An exposed phenylalanine on a helix lay at the heart of the site studied here, on the DUF7041 domain-containing protein from Entelegynae spiders. The binder was a nanobody of 124 residues. No binding was measured for this work: all structures and outcomes are predictions.

Target sequence (possibly one domain of the protein): MEEVSEVKIPAFTPSDPSMWFTMLESTFEIAVPKPITTFRTKYNHCFVSLPSETAMSVRDIIISPEKTDPYAQLKSEIISRCGENKTQELLVGEQHLDR

Starting nanobody: QVQLQESGGGLEQAGDSLRLSCAASGLTSSLYGTGWFRQAPGKEREFVAYIPSIFDFTYYTNSVKGRFTISRDNAKNTVYLQMNSLKPEDTAVYYCARSDFLTPGTDPETYDYWGQGTQVTVSS

This is the structural model for those sequences.
């Protein structure tokens, strides 16, 4: 029987997805009985933790994930697409928060 | 060890329906993807459909979209393929497959465990 590591994943933070991934990856490193290291397991735990809106924003990835490192793909696209939403909101609302 | 057993294949007429079942045993995780593939004589296995273990999400190859439906019954550890409006080109051995990857996609190499297959034959 394969041994499965247990994790307590923090709630997703749409306002700072990069920080959320930092916390998520720290959780993988301290998982019991051993760290979570495989990209498939990281992908699964990441994806299960996403709110529905965020999961819908990356639907194209879940239909055809990369074979080599789908976790890195998912992480990069979530960070990028949450950044795009912030930029779009700034362009519509206020222009003086340009960073 | 995960073991998969397909059932429900048979001989049908074009336009008929057939339902395949894939019973799984030896599951070790609640996070996995299950897919159906098919292989006609002299051809490589091709993707038909897949379903993750925990989401209301399904994906189909274009040639079966609207005719086939994949579904799951997690209490029975079983995945189904409902095949409606069968065509002679649906004739193949149908395989169920499982991946430890929740959304394994369309490539058979992403699937770790395979059943023995069940023959579906559709005559015109």
């Amino acid at each position: 029987m394969e041994e499965v590591s247990e994790v307590k994943i923090p709630a997703f933070t749409p306002s700072d997805p990069s920080m959320w991934f930092t916390m998520l990856e720290s959780t993988f490193e301290i998982a019991v009985p051993k760290p979570i290291t495989t990209f498939r397991t990281k992908y699964n735990h990441c994806f299960v933790s996403l709110p529905s809106e965020t999961a819908m924003s990356v639907r194209d990835i879940i239909i055809s994930p990369e074979k080599t490192d789908p976790y890195a793909q998912l992480k990069s696209e979530i960070i990028s697409r949450c950044g795009e939403n912030k930029t779009q909101e700034l362009l519509v609302g206020e222009q003086h928060l340009d960073r | 060890q995960v073991q998969l057993q397909e059932s429900g294949g048979g001989l049908e007429q074009a336009g008929d329906s057939l339902r395949l079942s894939c019973a799984a045993s030896g599951l070790t995780s609640s996070l996995y993807g299950t897919g159906w593939f098919r292989q006609a004589p002299g051809k490589e296995r091709e993707f038909v459909a897949y379903i993750p273990s925990i989401f209301d999400f399904t994906y189909y190859t274009n040639s079966v979209k609207g005719r086939f439906t994949i579904s799951r019954d997690n209490a029975k550890n079983t995945v189904y393929l409902q095949m409606n409006s069968l065509k002679p080109e649906d004739t193949a051995v149908y395989y169920c497959a499982r991946s430890d990857f929740l959304t394994p996609g369309t490539d058979p190499e992403t699937y770790d465990y395979w059943g023995q297959g069940t023959q579906v034959t559709v005559s015109s």

Residues are numbered sequentially along each chain, not by an antibody scheme. In the starting model, the binder's CDR2 covered that phenylalanine, F47, along with the target's V48, I62 and I63. CDR3 hydrogen-bonded to the target's Y43 and N44 and formed salt bridges with its R40 and K67. Each trial introduced mutations into the binder and was compared with the parent sequence, the best design up to that point.

Trial 1 made S99I in CDR3, and predicted affinity was much lower. The serine had only grazed the target's R40, and the variant could not be placed on the target with confidence. So slight a contact does not explain the result, although a branched hydrophobic side chain may have disturbed the base of the loop.

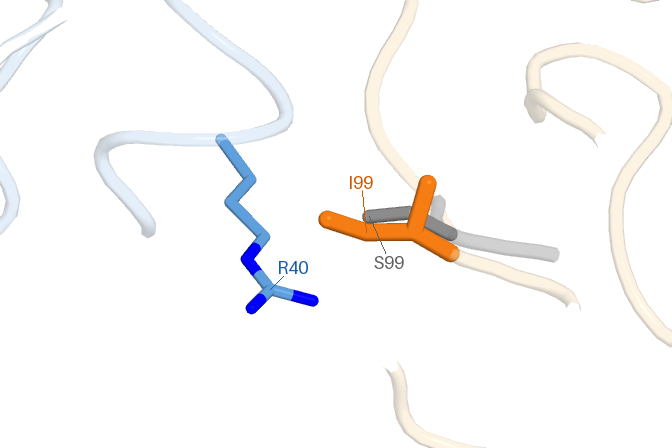
S99I beside the target's R40, with the old side chain in gray, the new one in orange and target residues in blue. Only one of the repeated predictions is pictured each time, with dashes for its possible hydrogen bonds; a bond that most other predictions lack is treated as absent in the text.

With G105L, also in CDR3, trial 2 gave a variant far less likely to bind, by the model. The glycine had lain at the edge of the target's I63 and P65, and no reliable complex emerged with leucine. Glycine permits tight turns and close approach, either of which a side chain could have obstructed.

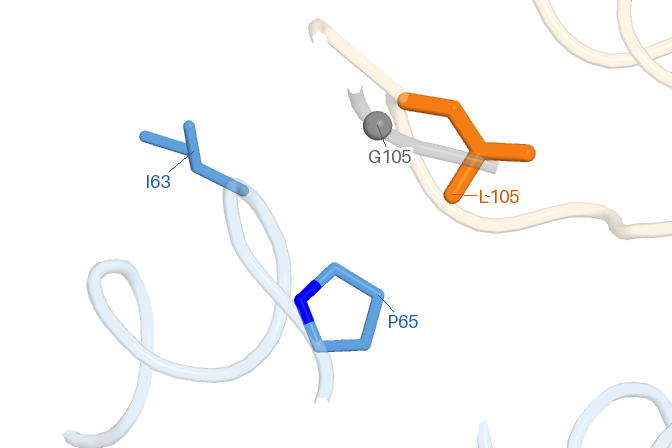
G105L with the target's I63 and P65.

In trial 3, P104I made predicted binding much weaker. This CDR3 proline had merely brushed the target's P65, yet the variant had no dependable binding mode. Proline restricts the backbone, so its contribution may have been to the shape of the loop.

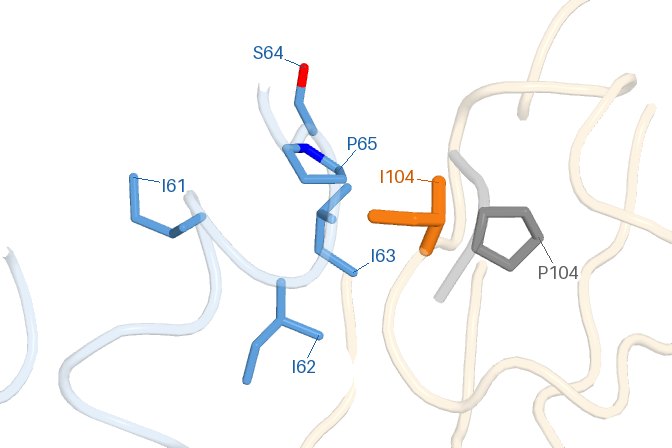
P104I beside the target's I61 to P65.

Trial 4 combined F101Y, L102Q and D107Y in CDR3, and the product was expected to be a far weaker binder. In the parent sequence, F101 had rested against the target's R40, P65 and P70, the backbone of L102 had hydrogen-bonded to its N44, and D107 had paired with its K67. The mutations added polarity to hydrophobic positions and removed a complementary charge. The variant's placement was uncertain, and no single mutation could be blamed.

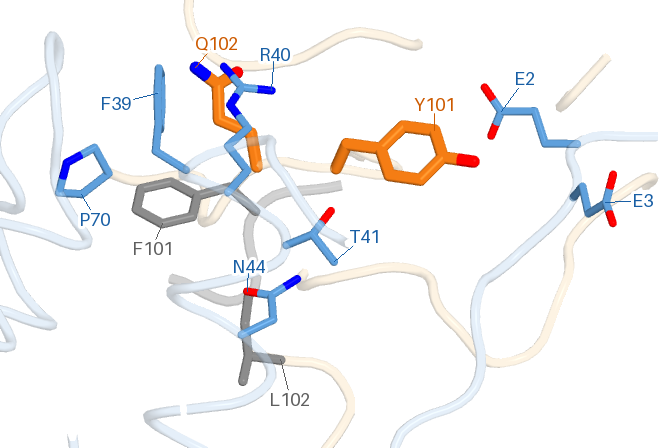
F101Y and L102Q laid onto the parent's pose, near the target's R40, N44 and P70.

Y50W in CDR2, the mutation of trial 5, left predicted affinity about the same. The tyrosine had hydrogen-bonded to the backbone of the target's I62. Tryptophan, which lacks the hydroxyl, leaned on the target's I63 instead, while the binder's T103 picked up a hydrogen bond to the I62 backbone. The exchange appeared to balance out, and the mutation was not kept.

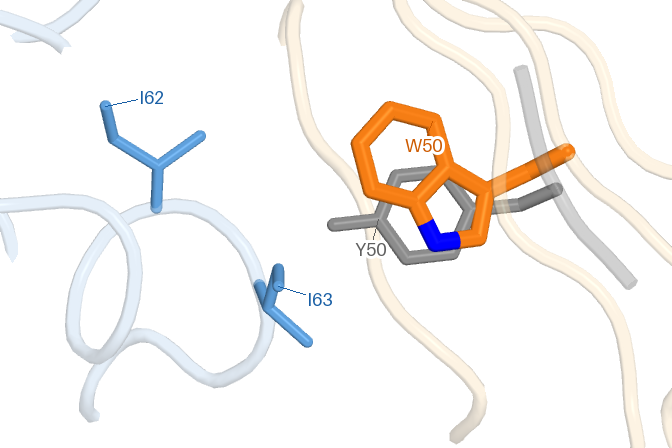
Y50W with the target's I62 and I63.

Trial 6 introduced L31D in CDR1, Y50R in CDR2 and P104L in CDR3, and predicted binding was much weaker. L31 had lain against the target's N44, Y50 had bonded to the backbone of its I62, and P104 had skirted its P65. No trustworthy complex was obtained. Losing the proline might have sufficed, given trial 3, but the new charges could also have contributed.

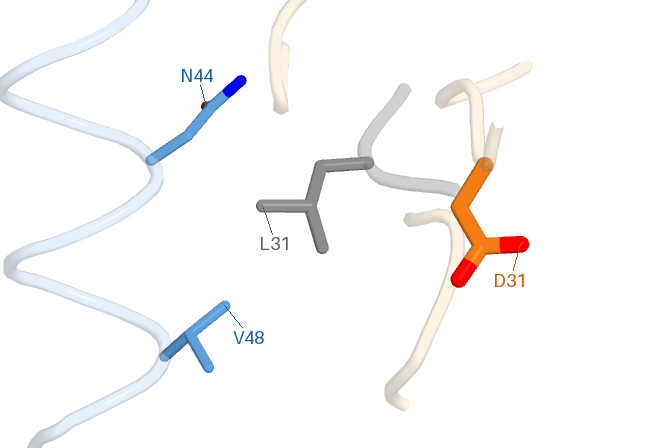
L31D laid onto the parent's pose, beside the target's N44 and V48.

After F57E in CDR2, in trial 7, the nanobody was much less likely to bind, by the model. The phenylalanine had covered the target's I62, and with glutamate the model settled on no clear arrangement. A carboxylate is costly to bury and was probably a poor substitute for a ring on this hydrophobic surface.

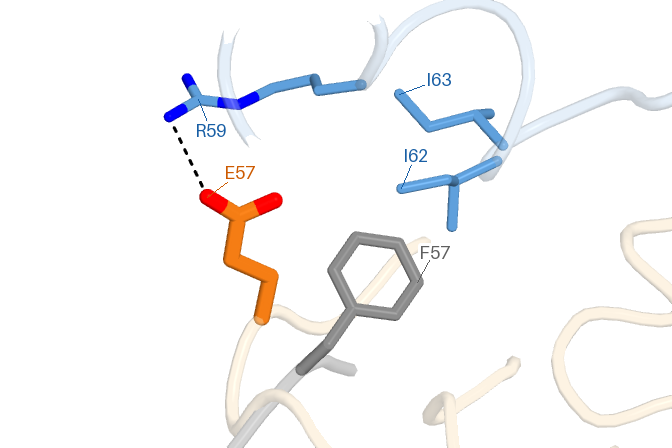
F57E with the target's R59, I62 and I63.

Trial 8 brought together L31Y in CDR1 with F55M and Y59D in CDR2, and predicted affinity was essentially unchanged. Y31 kept the contact with the target's N44 and M55 that with its F47, and both also reached its V48. The binder's F57 spread onto the target's F47, A55 and M56, whereas D59 retained little of the tyrosine's contact with the target's I63. Gains and losses may have cancelled, and the starting design remained the parent sequence.

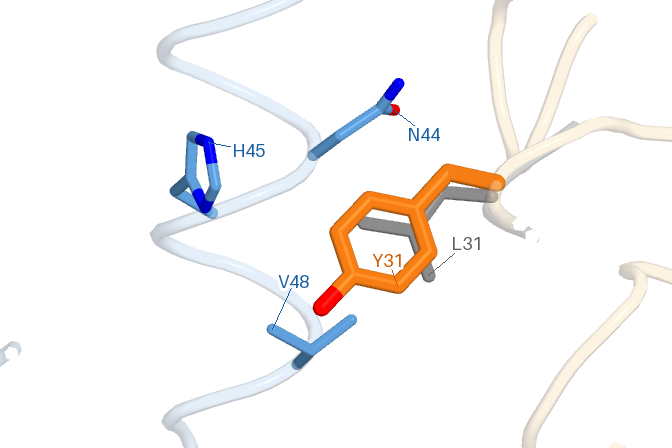
L31Y with the target's N44, H45 and V48.

In trial 9, I54R and T58V in CDR2 were paired with L102A in CDR3, and predicted affinity was higher. I54 had simply rested on the target's V48. Arginine lay along the target's F47 and V48 and hydrogen-bonded to the backbone of F47, V48 and L50. This is where a helix ends, leaving carbonyl groups free for a guanidinium group to cap.

Binder position 58, previously without a steady contact, gained a backbone hydrogen bond to the target's R59. The small A102 kept its backbone bond to the target's N44 and nestled against Y43, N44 and F47. The binder's F55 also reached the target's S52 and A55, and its F57 reached M56. This trial alone could not divide the credit, and all three mutations entered the parent sequence.

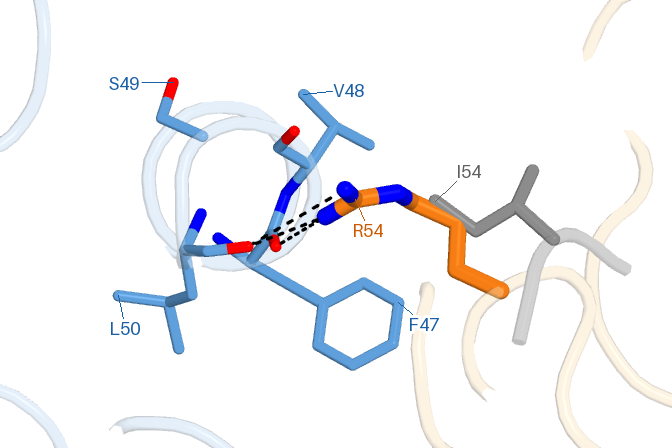
I54R with the target's F47, V48, S49 and L50, the old binder laid onto the new pose.

Trial 10 made F101L in CDR3, giving what was expected to be a stronger binder. Leucine kept the ring's contacts with the target's R40, Y43 and P65 but not with P70, and the backbone bond from the binder's T110 to R40 disappeared. These losses do not explain the gain, though a smaller hydrophobic side chain may have fitted more comfortably. F101L was carried forward.

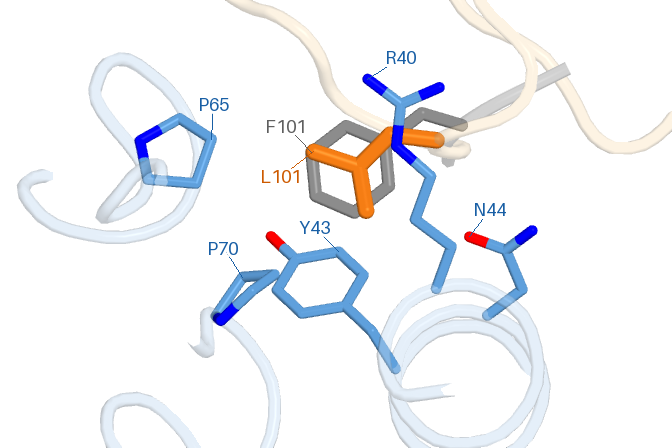
F101L among the target's R40, Y43, N44, P65 and P70.

R54N in CDR2, with L101T and D112A in CDR3, made predicted binding far weaker in trial 11. The variant could not be positioned reliably. It lacked the arginine that had capped the target's helix, the leucine that had sat among the target's R40, Y43 and P65, and the aspartate that had paired with R40. Any of these losses could have mattered.

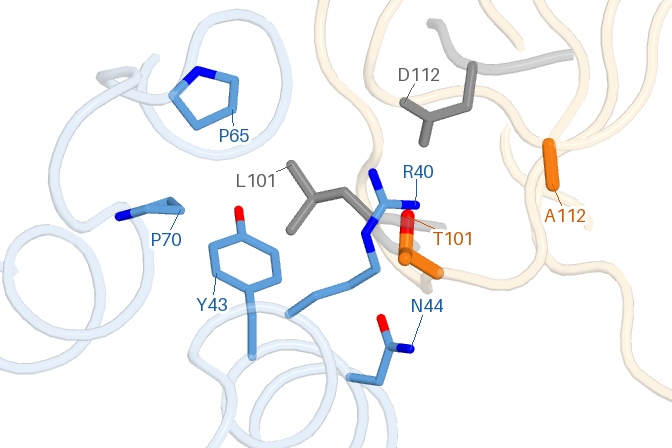
L101T and D112A near the target's R40, Y43 and P65.

Trial 12 tested R54T alone, and predicted affinity was much lower. Threonine made only glancing contact with the target's V48 and was presumably too short to cap the helix. The binder's F55 lost the target's S52 and A55, and its F57 also lost A55. New contacts from the binder's L31 to the target's N44, and from its Y50 to the I62 backbone, did not compensate.

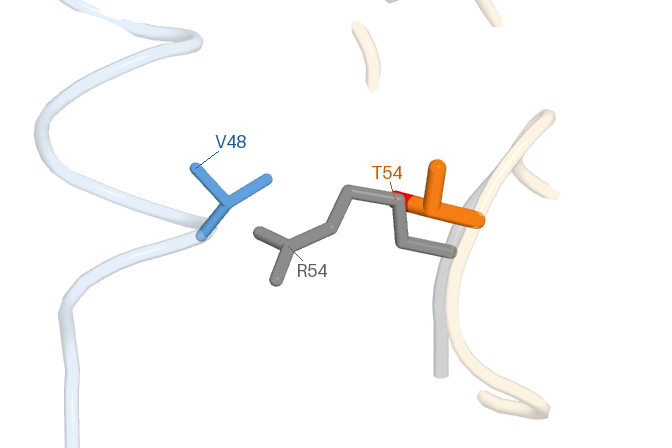
R54T with the target's V48, the old binder laid onto the new pose.

In trial 13, R54I restored the starting residue, and the design was far less likely to bind, by the model. Isoleucine still sat against the target's V48, but its side chain cannot hydrogen-bond, and the links to the backbone of F47, V48 and L50 were gone. This reversal isolated the arginine and suggested that it had carried much of the gain in trial 9.

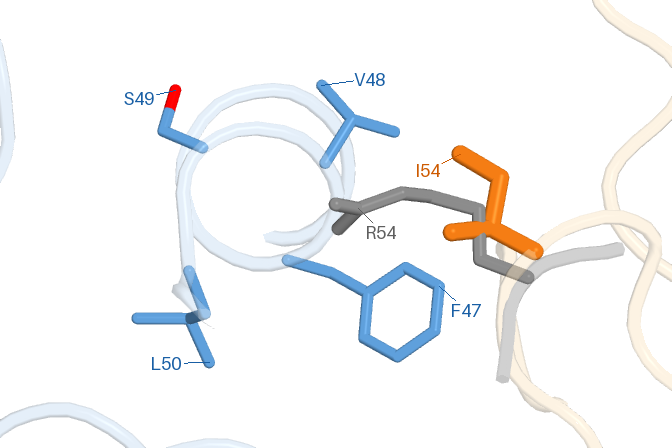
R54I with the target's F47, V48, S49 and L50.

The D107E variant of trial 14, altered in CDR3, was expected to be a much weaker binder. Aspartate had formed a salt bridge with the target's K67, whereas glutamate, with the same charge and one more methylene, held no steady contact. The binder's L31, Y50 and P52 gained contacts with the target's N44, I62 backbone and F47, respectively, without offsetting the loss. Side-chain length evidently mattered as well as charge.

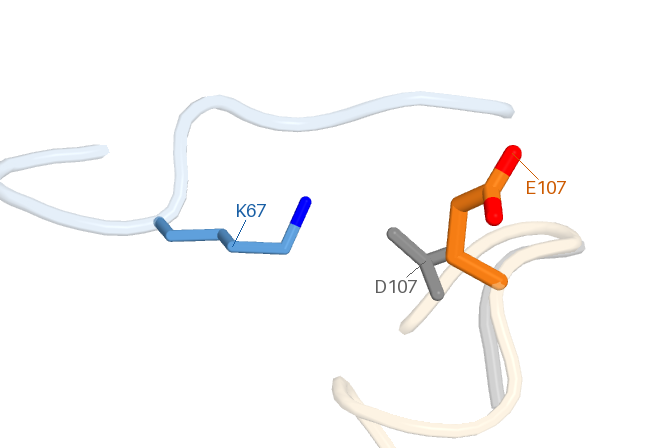
D107E with the target's K67.

Trial 15 made F55W in CDR2, and predicted affinity was lower. Phenylalanine had lain across the target's F47, S52 and A55. Tryptophan kept F47 and S52 but traded A55 for the target's L50 and P51. The binder's P52 gained F47, while its F57 lost the target's I62, suggesting that the larger ring had shifted the loop.

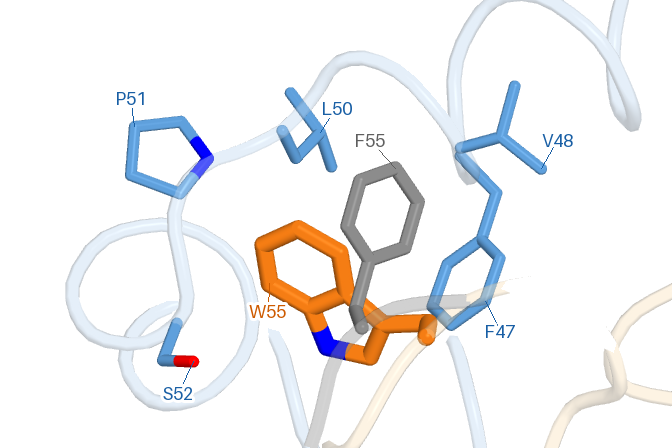
F55W with the target's F47, L50, P51 and S52, the old binder laid onto the new pose.

For trial 16, R54I in CDR2 was joined by L101Q and G105Y in CDR3, and predicted binding was much weaker. No credible complex was found. The mutations removed the helix cap, put an amide where leucine had met the target's R40, Y43 and P65, and replaced a glycine that had skimmed its I62 and I63. R54I had already been damaging alone, so the others could not be judged.

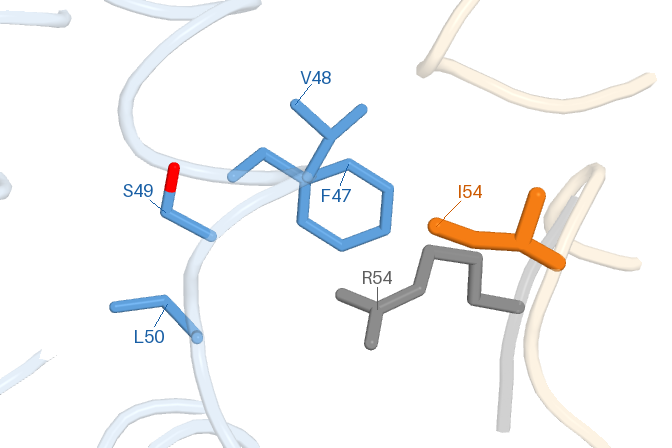
R54I laid onto the parent's pose, beside the target's F47 to L50.

With F57V in CDR2, trial 17 gave a much lower predicted affinity. The ring had spanned the target's A55, M56, R59 and I62, whereas valine reached only M56. The binder's T103 also lost its bond to the I62 backbone. Together with trial 7, this suggested that the position needed size as well as hydrophobicity.

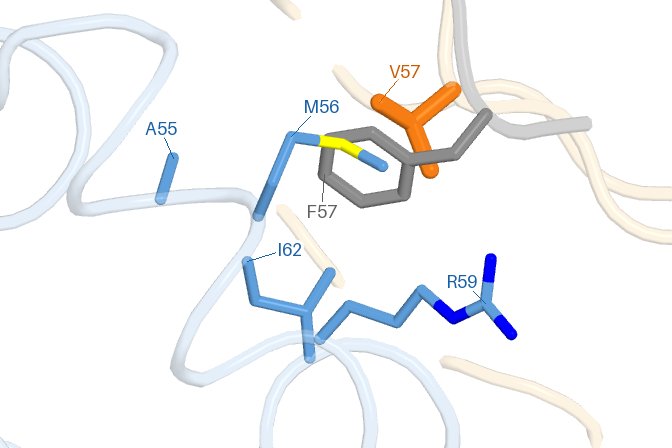
F57V with the target's A55, M56, R59 and I62.

Trial 18 combined S30Y in CDR1, F55W in CDR2 and L101Q in CDR3, and the variant was far less likely to bind, by the model. S30 had made no steady contact, and tyrosine only brushed the target's V4 and H45. W55 kept the target's F47 and gained V48 but left S52 and A55, while Q101 kept the target's R40 and Y43 but lost P65. The binder's T103 lost its bond to the I62 backbone, although its L31, F57 and T110 gained contacts with the target's N44, F47 and R40, respectively. F55W had been unfavorable alone, and the other mutations may have deepened the loss.

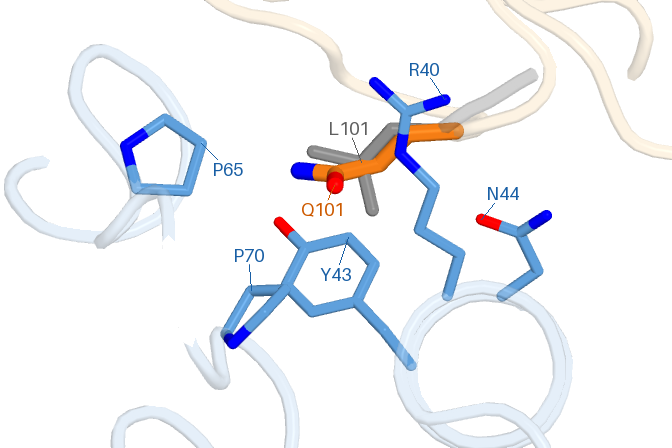
L101Q among the target's R40, Y43, N44, P65 and P70.

The best design overall was that of trial 10, carrying I54R, T58V, F101L and L102A. Its predicted binding was much stronger than that of the starting design, and its modelled interface was of moderate confidence.

Final nanobody: QVQLQESGGGLEQAGDSLRLSCAASGLTSSLYGTGWFRQAPGKEREFVAYIPSRFDFVYYTNSVKGRFTISRDNAKNTVYLQMNSLKPEDTAVYYCARSDLATPGTDPETYDYWGQGTQVTVSS

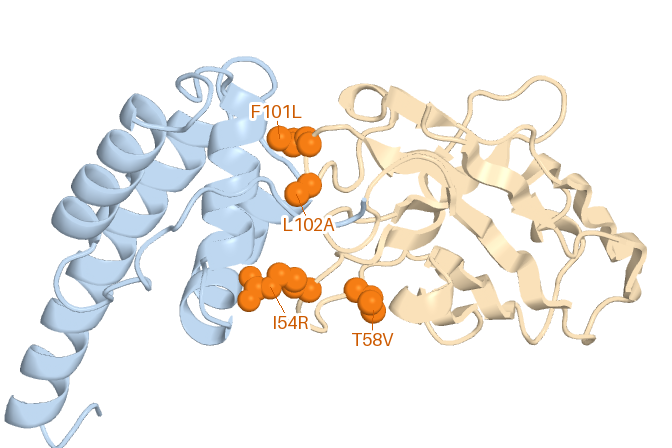
The final complex, with the target in pale blue, the binder in pale orange and side chains that differ from the start as orange spheres.

Against this target, the predictions favored an arginine at binder position 54, long enough to hydrogen-bond to the backbone of the target's F47, V48 and L50. They favored phenylalanine at binder positions 55 and 57, covering the target's surface from F47 through A55 and M56 to I62. In CDR3, leucine was preferred to phenylalanine at position 101, against the target's R40, Y43 and P65. The binder's D100 and A102 held the target's N44 through their backbones, and its T103 bonded to the target's Y43 and I62, although alanine at 102 was never tested alone. The binder's D107 and D112 answered the target's K67 and R40, with the length of aspartate appearing to matter at 107. The predictions disfavored threonine or isoleucine at binder position 54, tryptophan at 55, a small or acidic residue at 57, and bulky hydrophobic replacements for the binder's S99, P104 and G105, despite how little these residues touched the target.